The target is an ABM domain-containing protein from a eukaryote.

Target sequence: MVYTIVVHLQALPDKVEEVKQKLKEASEVYRKDQETIDWFVMQDPKDETKFCIVERYEKESSQQYHLNNPTFDPYVVPRLANDMDLTRWEEF

Starting nanobody, numbered sequentially along its chain: EVQLVESGGGLVQPGRSLTLSCAASGFTLDGYVMGWYRQAPGKQRELVAAIVNDKIYYADSVKGRFTISRDNAKNSIYLQMNSLRPEDTALYYCAAMDLWDYKTYWGQGTQVTVSS

The predicted pose of the binder on its target:
Amino acid sequence: MVYTIVVHLQALPDKVEEVKQKLKEASEVYRKDQETIDWFVMQDPKDETKFCIVERYEKESSQQYHLNNPTFDPYVVPRLANDMDLTRWEEF
Amino acid sequence: EVQLVESGGGLVQPGRSLTLSCAASGFTLDGYVMGWYRQAPGKQRELVAAIVNDKIYYADSVKGRFTISRDNAKNSIYLQMNSLRPEDTALYYCAAMDLWDYKTYWGQGTQVTVSS
Repeated sequence: MVYTIVVHLQALPDKVEEVKQKLKEASEVYRKDQETIDWFVMQDPKDETKFCIVERYEKESSQQYHLNNPTFDPYVVPRLANDMDLTRWEEF
Repeated sequence: EVQLVESGGGLVQPGRSLTLSCAASGFTLDGYVMGWYRQAPGKQRELVAAIVNDKIYYADSVKGRFTISRDNAKNSIYLQMNSLRPEDTALYYCAAMDLWDYKTYWGQGTQVTVSS
């Protein structure tokens, strides 16, 4: 079953463009990780500080390929207003 | 309970070296992005260096001068800071980001001051 992770995050108001650019770069790299179906980012159309990431893996264990290579995460964390909110799902 | 305790900060002259240490407890370093961040007065916190597995990341401003390392036996990370400059003056934080739930834990920080 496709294993899906949904992440909500909020950038600091003066870091929105930097976060957006980093997330765009991250999506281009991470979607190519082994057993990754997709990895993409969306921005709230009513609040530019809010972003949502959708990570889609072939199975739960497939996430490990992404977890071994978190190239962009260290750069994004200091630009956020709070902790990310992560939830895990199975597609049907 | 996750805890991070920084040490090794101080007042040093430009051009000198300093080593920061961060002792972690409540978790093992595997599965975490471990990092050093700094915040100068009036500025936002920025990445200095991060380490996860065998991968290391540096801010451009410190490449070639700073080295991050980890010691799994002591459950600790280190930051070797060489050729220190006045602009390196900041409160240095150790941080751990749990890759499973993306929660970040921060230490209280250790002050580094570089001045004549």

All structures and outcomes here come from computation, and no affinity has been measured.

## Mutant 1: K55Y

The binder's Lys55, in CDR2, rests against target Asn69. K55Y makes predicted binding about the same, so the starting design remains the running best. The tyrosine meets target Thr71 instead and the binder shifts, with gains and losses elsewhere that may cancel out.

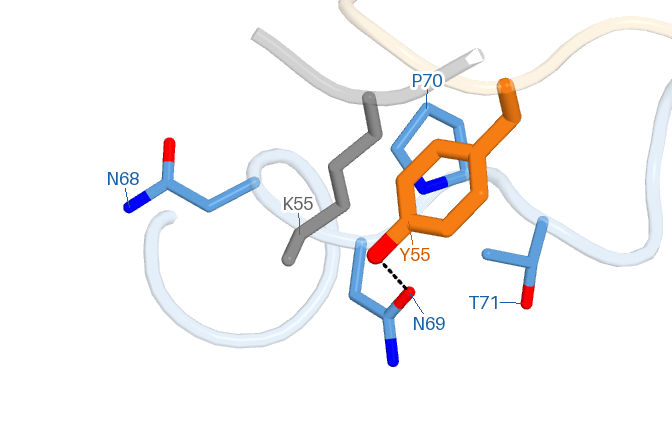
K55Y near target Asn69, Pro70 and Thr71, with the old side chain gray, the new one orange and target residues blue. Dashes in these pictures mark polar contacts in a single prediction; the text follows the consensus of the predictions, so the two can differ.

## Mutant 2: Y102I

Tyr102 in CDR3 lies against target Val7, Met84 and Leu86 and hydrogen-bonds to Glu55 and His66. In the Y102I variant, the modelled bond with the target is far weaker than in the running best. No reliable binding arrangement emerges, probably because isoleucine lacks both the ring's reach and its hydroxyl.

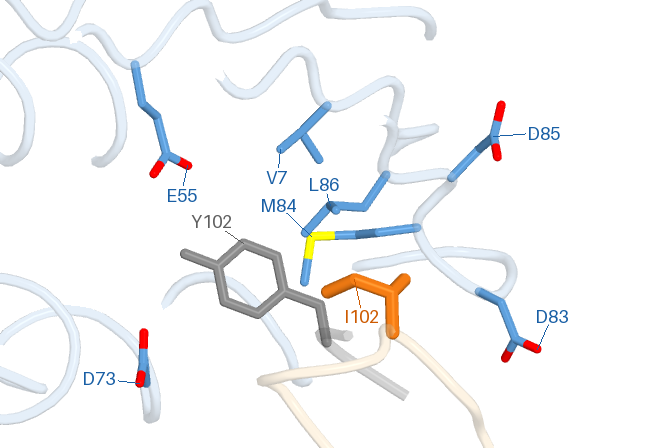
Y102I with target Val7, Glu55, Met84 and Leu86.

## Mutant 3: N53D

Asn53 in CDR2 only grazes target Leu67 and Asn68. If N53D is engineered into this binder, the target is expected to find it a looser partner. The binder's placement becomes uncertain. Since the shape hardly changes, the new negative charge is the likely cause.

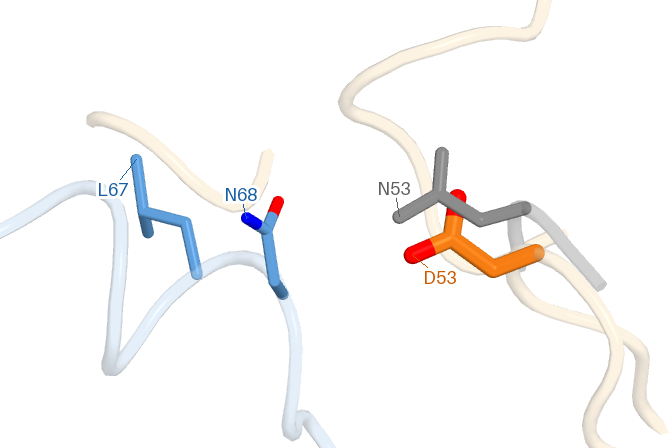
N53D beside target Leu67 and Asn68.

## Mutant 4: Y58V

Tyr58 in CDR2 hydrogen-bonds through its backbone to target Tyr75. Y58V makes no real difference to computed binding and is not kept. Valine only brushes Tyr75, while binder Lys55 gains a hydrogen bond to target Asn69. The ring at 58 seems dispensable.

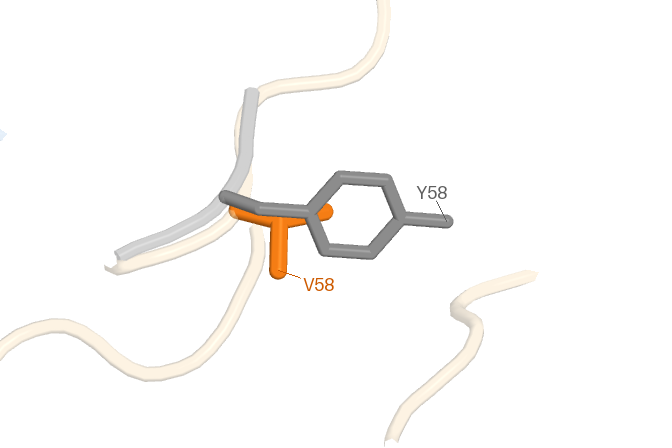
Y58V, with no target residue near enough to be drawn.

## Mutant 5: V52P

Val52 in CDR2 sits against target Pro70. In the V52P variant, predicted binding is weaker than in the running best. The complex has no dependable structure, perhaps because proline restricts the backbone and removes an amide hydrogen, distorting CDR2.

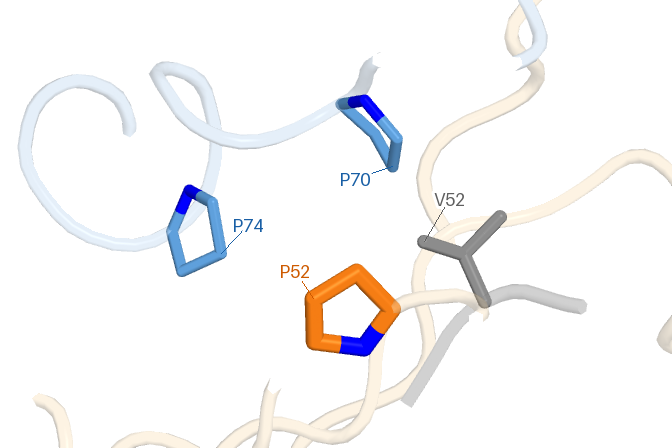
V52P near target Pro70 and Pro74.

## Mutant 6: W100D

Trp100 in CDR3 lies along target Arg88 and hydrogen-bonds to it through the backbone. With W100D built in, the binder is predicted to be a looser partner. It has no well-defined position on the target. Aspartate could in principle pair with arginine, but the broad indole surface appears to be worth more.

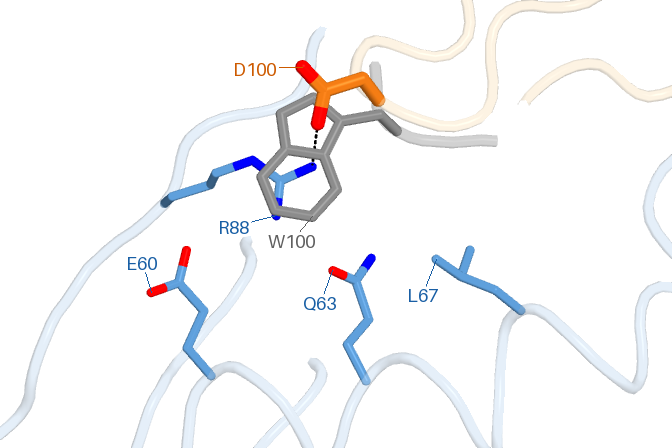
W100D with target Glu60, Gln63, Leu67 and Arg88.

## Mutant 7: V33L

Val33 in CDR1 contacts target Pro70. V33L makes predicted binding stronger, and this mutant becomes the running best. Leucine reaches target Asp73 and Pro74, and the binder resettles, bringing its Leu47, Val52 and Asn53 onto target Pro78, Pro74 and Pro70, respectively. Framework residues Tyr37 and Gln44 give up contacts, but the longer side chain seems to seat the binder better along this proline-rich stretch.

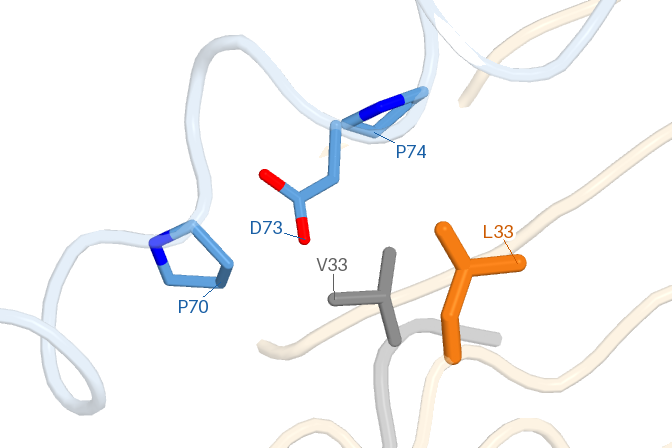
V33L with target Pro70, Asp73 and Pro74.

## Mutant 8: Y57W

Tyr57 in CDR2 now leans on target Pro74 and Pro78. In the Y57W variant, the computed bond with the target is weaker than in the running best. Tryptophan meets target Tyr75, Pro78 and Arg79, and binder Asn53 comes off target Pro70. The larger ring may lever the binder out of a better position.

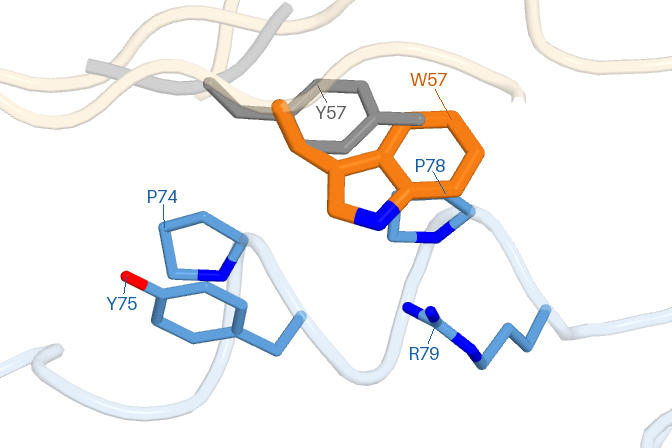
Y57W among target Pro74, Tyr75, Pro78 and Arg79.

## Mutant 9: N53G

In the running best, binder Asn53 touches target Pro70 and hydrogen-bonds to the backbone of Asn68. If N53G is introduced, the target is expected to find the binder an essentially unchanged partner, so asparagine stays. Glycine makes no lasting contact. This suggests that the asparagine's contacts add little, and that the earlier aspartate brought a penalty of its own.

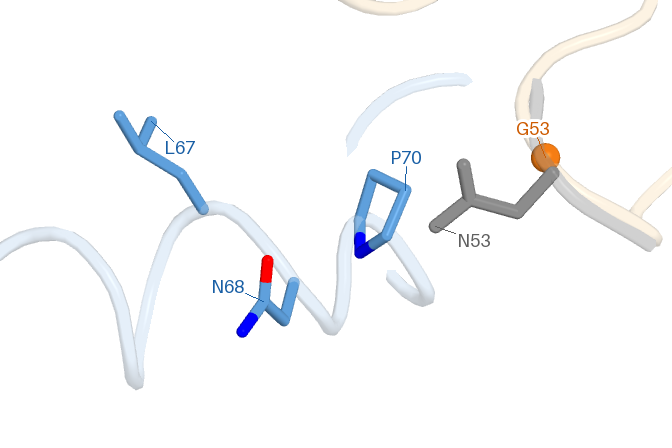
N53G near target Leu67, Asn68 and Pro70.

## Mutant 10: L33N

The binder's Leu33 presses against target Asp73 and Pro74. L33N makes modelled binding far weaker. The binder can no longer be placed reliably. Asparagine is close to leucine in size but polar, so, taken with valine, it points to a need for both reach and hydrophobicity.

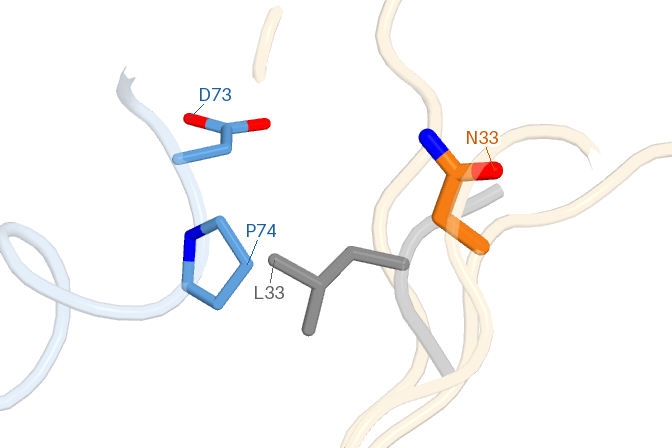
L33N beside target Asp73 and Pro74.

## Mutant 11: M97S

Met97 in CDR3 contacts target Val77 and Met84. The M97S variant is predicted to hold the target more weakly than the running best does. Serine only skims Val77, and binder Val52 and Tyr57 each lose a proline contact. A short polar side chain probably cannot span this nonpolar patch.

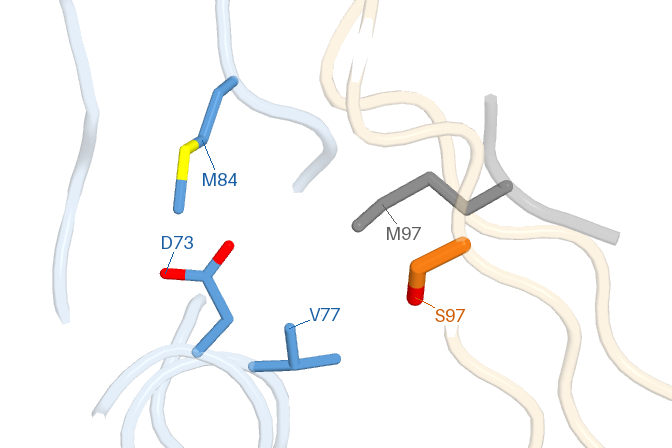
M97S with target Asp73, Val77 and Met84.

## Mutant 12: V52I

The binder's Val52 now touches both Pro70 and Pro74 of the target. If V52I is engineered in, the expected result is a looser partner. Isoleucine keeps only Pro70, and the binder shifts, taking its Leu47 and Tyr57 off target Pro78. Even one extra carbon seems to upset the fit.

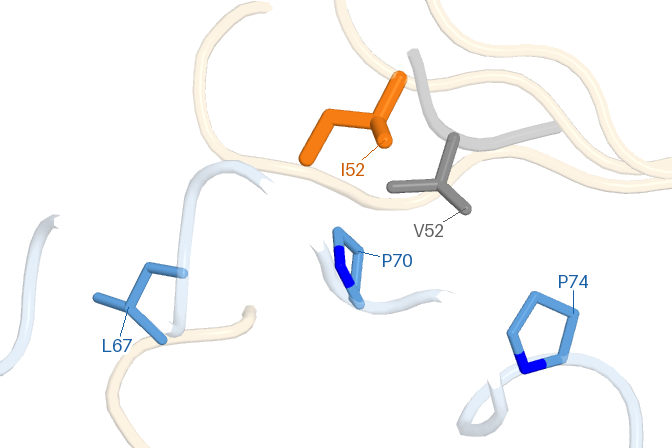
V52I near target Leu67, Pro70 and Pro74.

## Mutant 13: D101R

Asp101 in CDR3 makes only glancing contact with target Leu86 and Arg88. D101R makes computed binding weaker. The arginine finds no stable partner, and the binder regains some of the starting design's contacts while losing several that came with Leu33. Repulsion from target Arg88 may contribute, as may a change in loop shape.

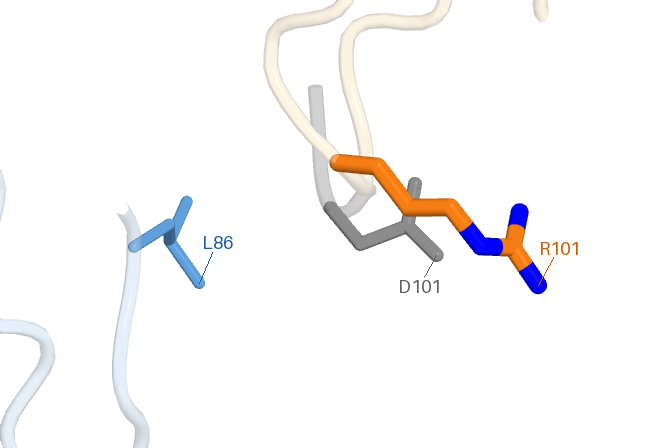
D101R beside target Leu86.

## Mutant 14: D101G

This edit strips the side chain from the same binder Asp101, at the edge of target Leu86 and Arg88. In the D101G variant, the predicted bond is far weaker than in the running best. No trustworthy complex results, which such faint contacts do not explain. Both substitutions would fit a role for aspartate in shaping CDR3 between Trp100 and Tyr102.

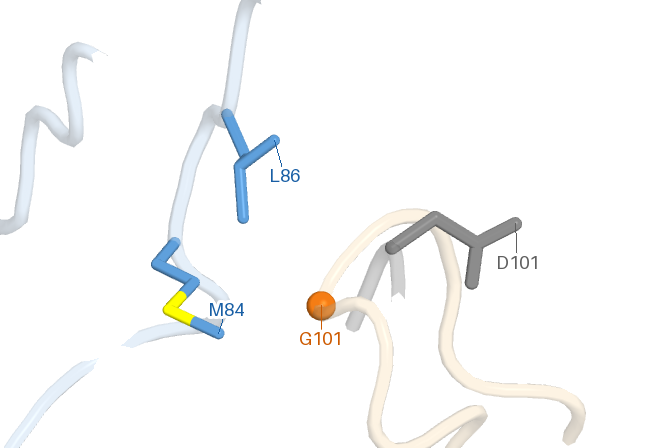
D101G near target Met84 and Leu86.

## Mutant 15: K55Y

With Leu33 in place, binder Lys55 scarcely reaches target Thr71. If K55Y is engineered into this binder, the target is predicted to find it a far tighter partner, and it becomes the running best. The ring lies against target Pro70 and Thr71, with no contacts changing elsewhere. The same edit is neutral in the starting design, so the seating that comes with Leu33 probably lets the tyrosine add surface at no cost.

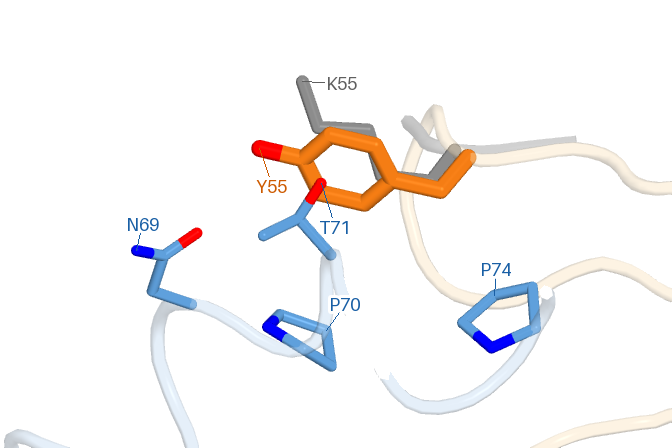
K55Y with target Asn69, Pro70, Thr71 and Pro74.

## Mutant 16: V52Y

The binder's Val52 still bridges target Pro70 and Pro74. V52Y makes predicted binding far weaker. Tyrosine holds only Pro70, and despite some new CDR3 contacts, binder Tyr57 and Leu99 lose target Pro74 and Pro70, respectively. Together with proline and isoleucine, this suggests a snug site that tolerates neither added bulk nor a constrained backbone.

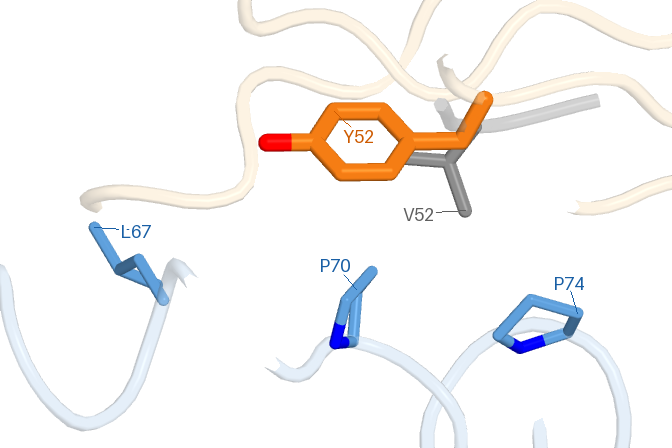
V52Y with target Leu67, Pro70 and Pro74.

## Mutant 17: L99S

Leu99 in CDR3 nestles against target Pro70 and Asp73. In the L99S variant, modelled binding is far weaker than in the running best. The binder finds no convincing position, likely because serine leaves a gap in the hydrophobic cover around Pro70.

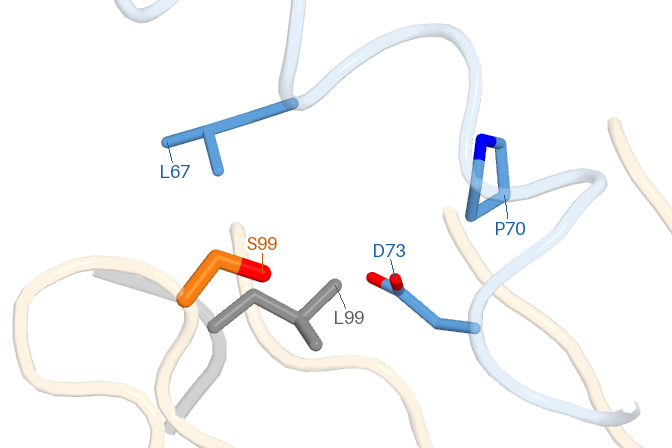
L99S near target Leu67, Pro70 and Asp73.

## What the predictions favor

The best design overall carries V33L and K55Y. It has a confidently modelled interface and is predicted to bind far more strongly than the starting nanobody.

Final sequence: EVQLVESGGGLVQPGRSLTLSCAASGFTLDGYLMGWYRQAPGKQRELVAAIVNDYIYYADSVKGRFTISRDNAKNSIYLQMNSLRPEDTALYYCAAMDLWDYKTYWGQGTQVTVSS

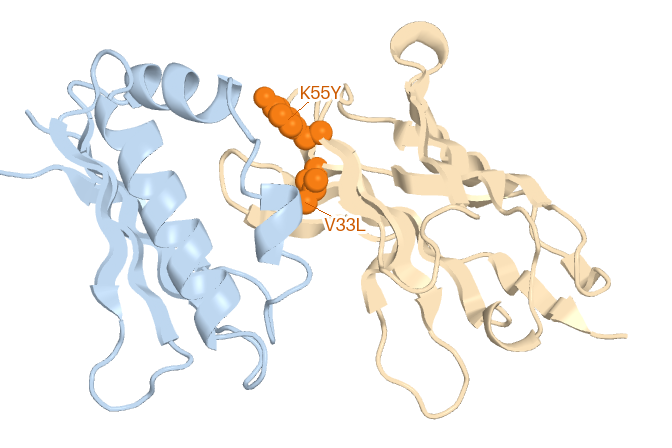
The final complex, with the target pale blue, the binder pale orange and the V33L and K55Y side chains as orange spheres.

The predictions favor close nonpolar cover over the target's Pro70, Pro74, Val77 and Pro78. On the binder, that means leucine at 33 and 99, a compact valine at 52 and tyrosine at 55 and 57, with framework Leu47 also touching target Pro78. Tyr55 helps only in the Leu33 background, so the two belong together, and a neutral edit deserves another try once the binder has shifted.

CDR3 extends the interface with large side chains: Met97 on target Val77 and Met84, Trp100 among target Glu60, Gln63, Leu67 and Arg88, and Tyr102 on target Val7, Met84 and Leu86, now hydrogen-bonding to Asp73. Binder Asp101 is best retained despite its slight contact, whereas valine at 58 and glycine at 53 are tolerated.

The predictions argue against small or polar replacements at 33, 97, 99 and 100, loss of the tyrosine at 102, negative charge at 53, proline at 52, and extra bulk at 52 or 57.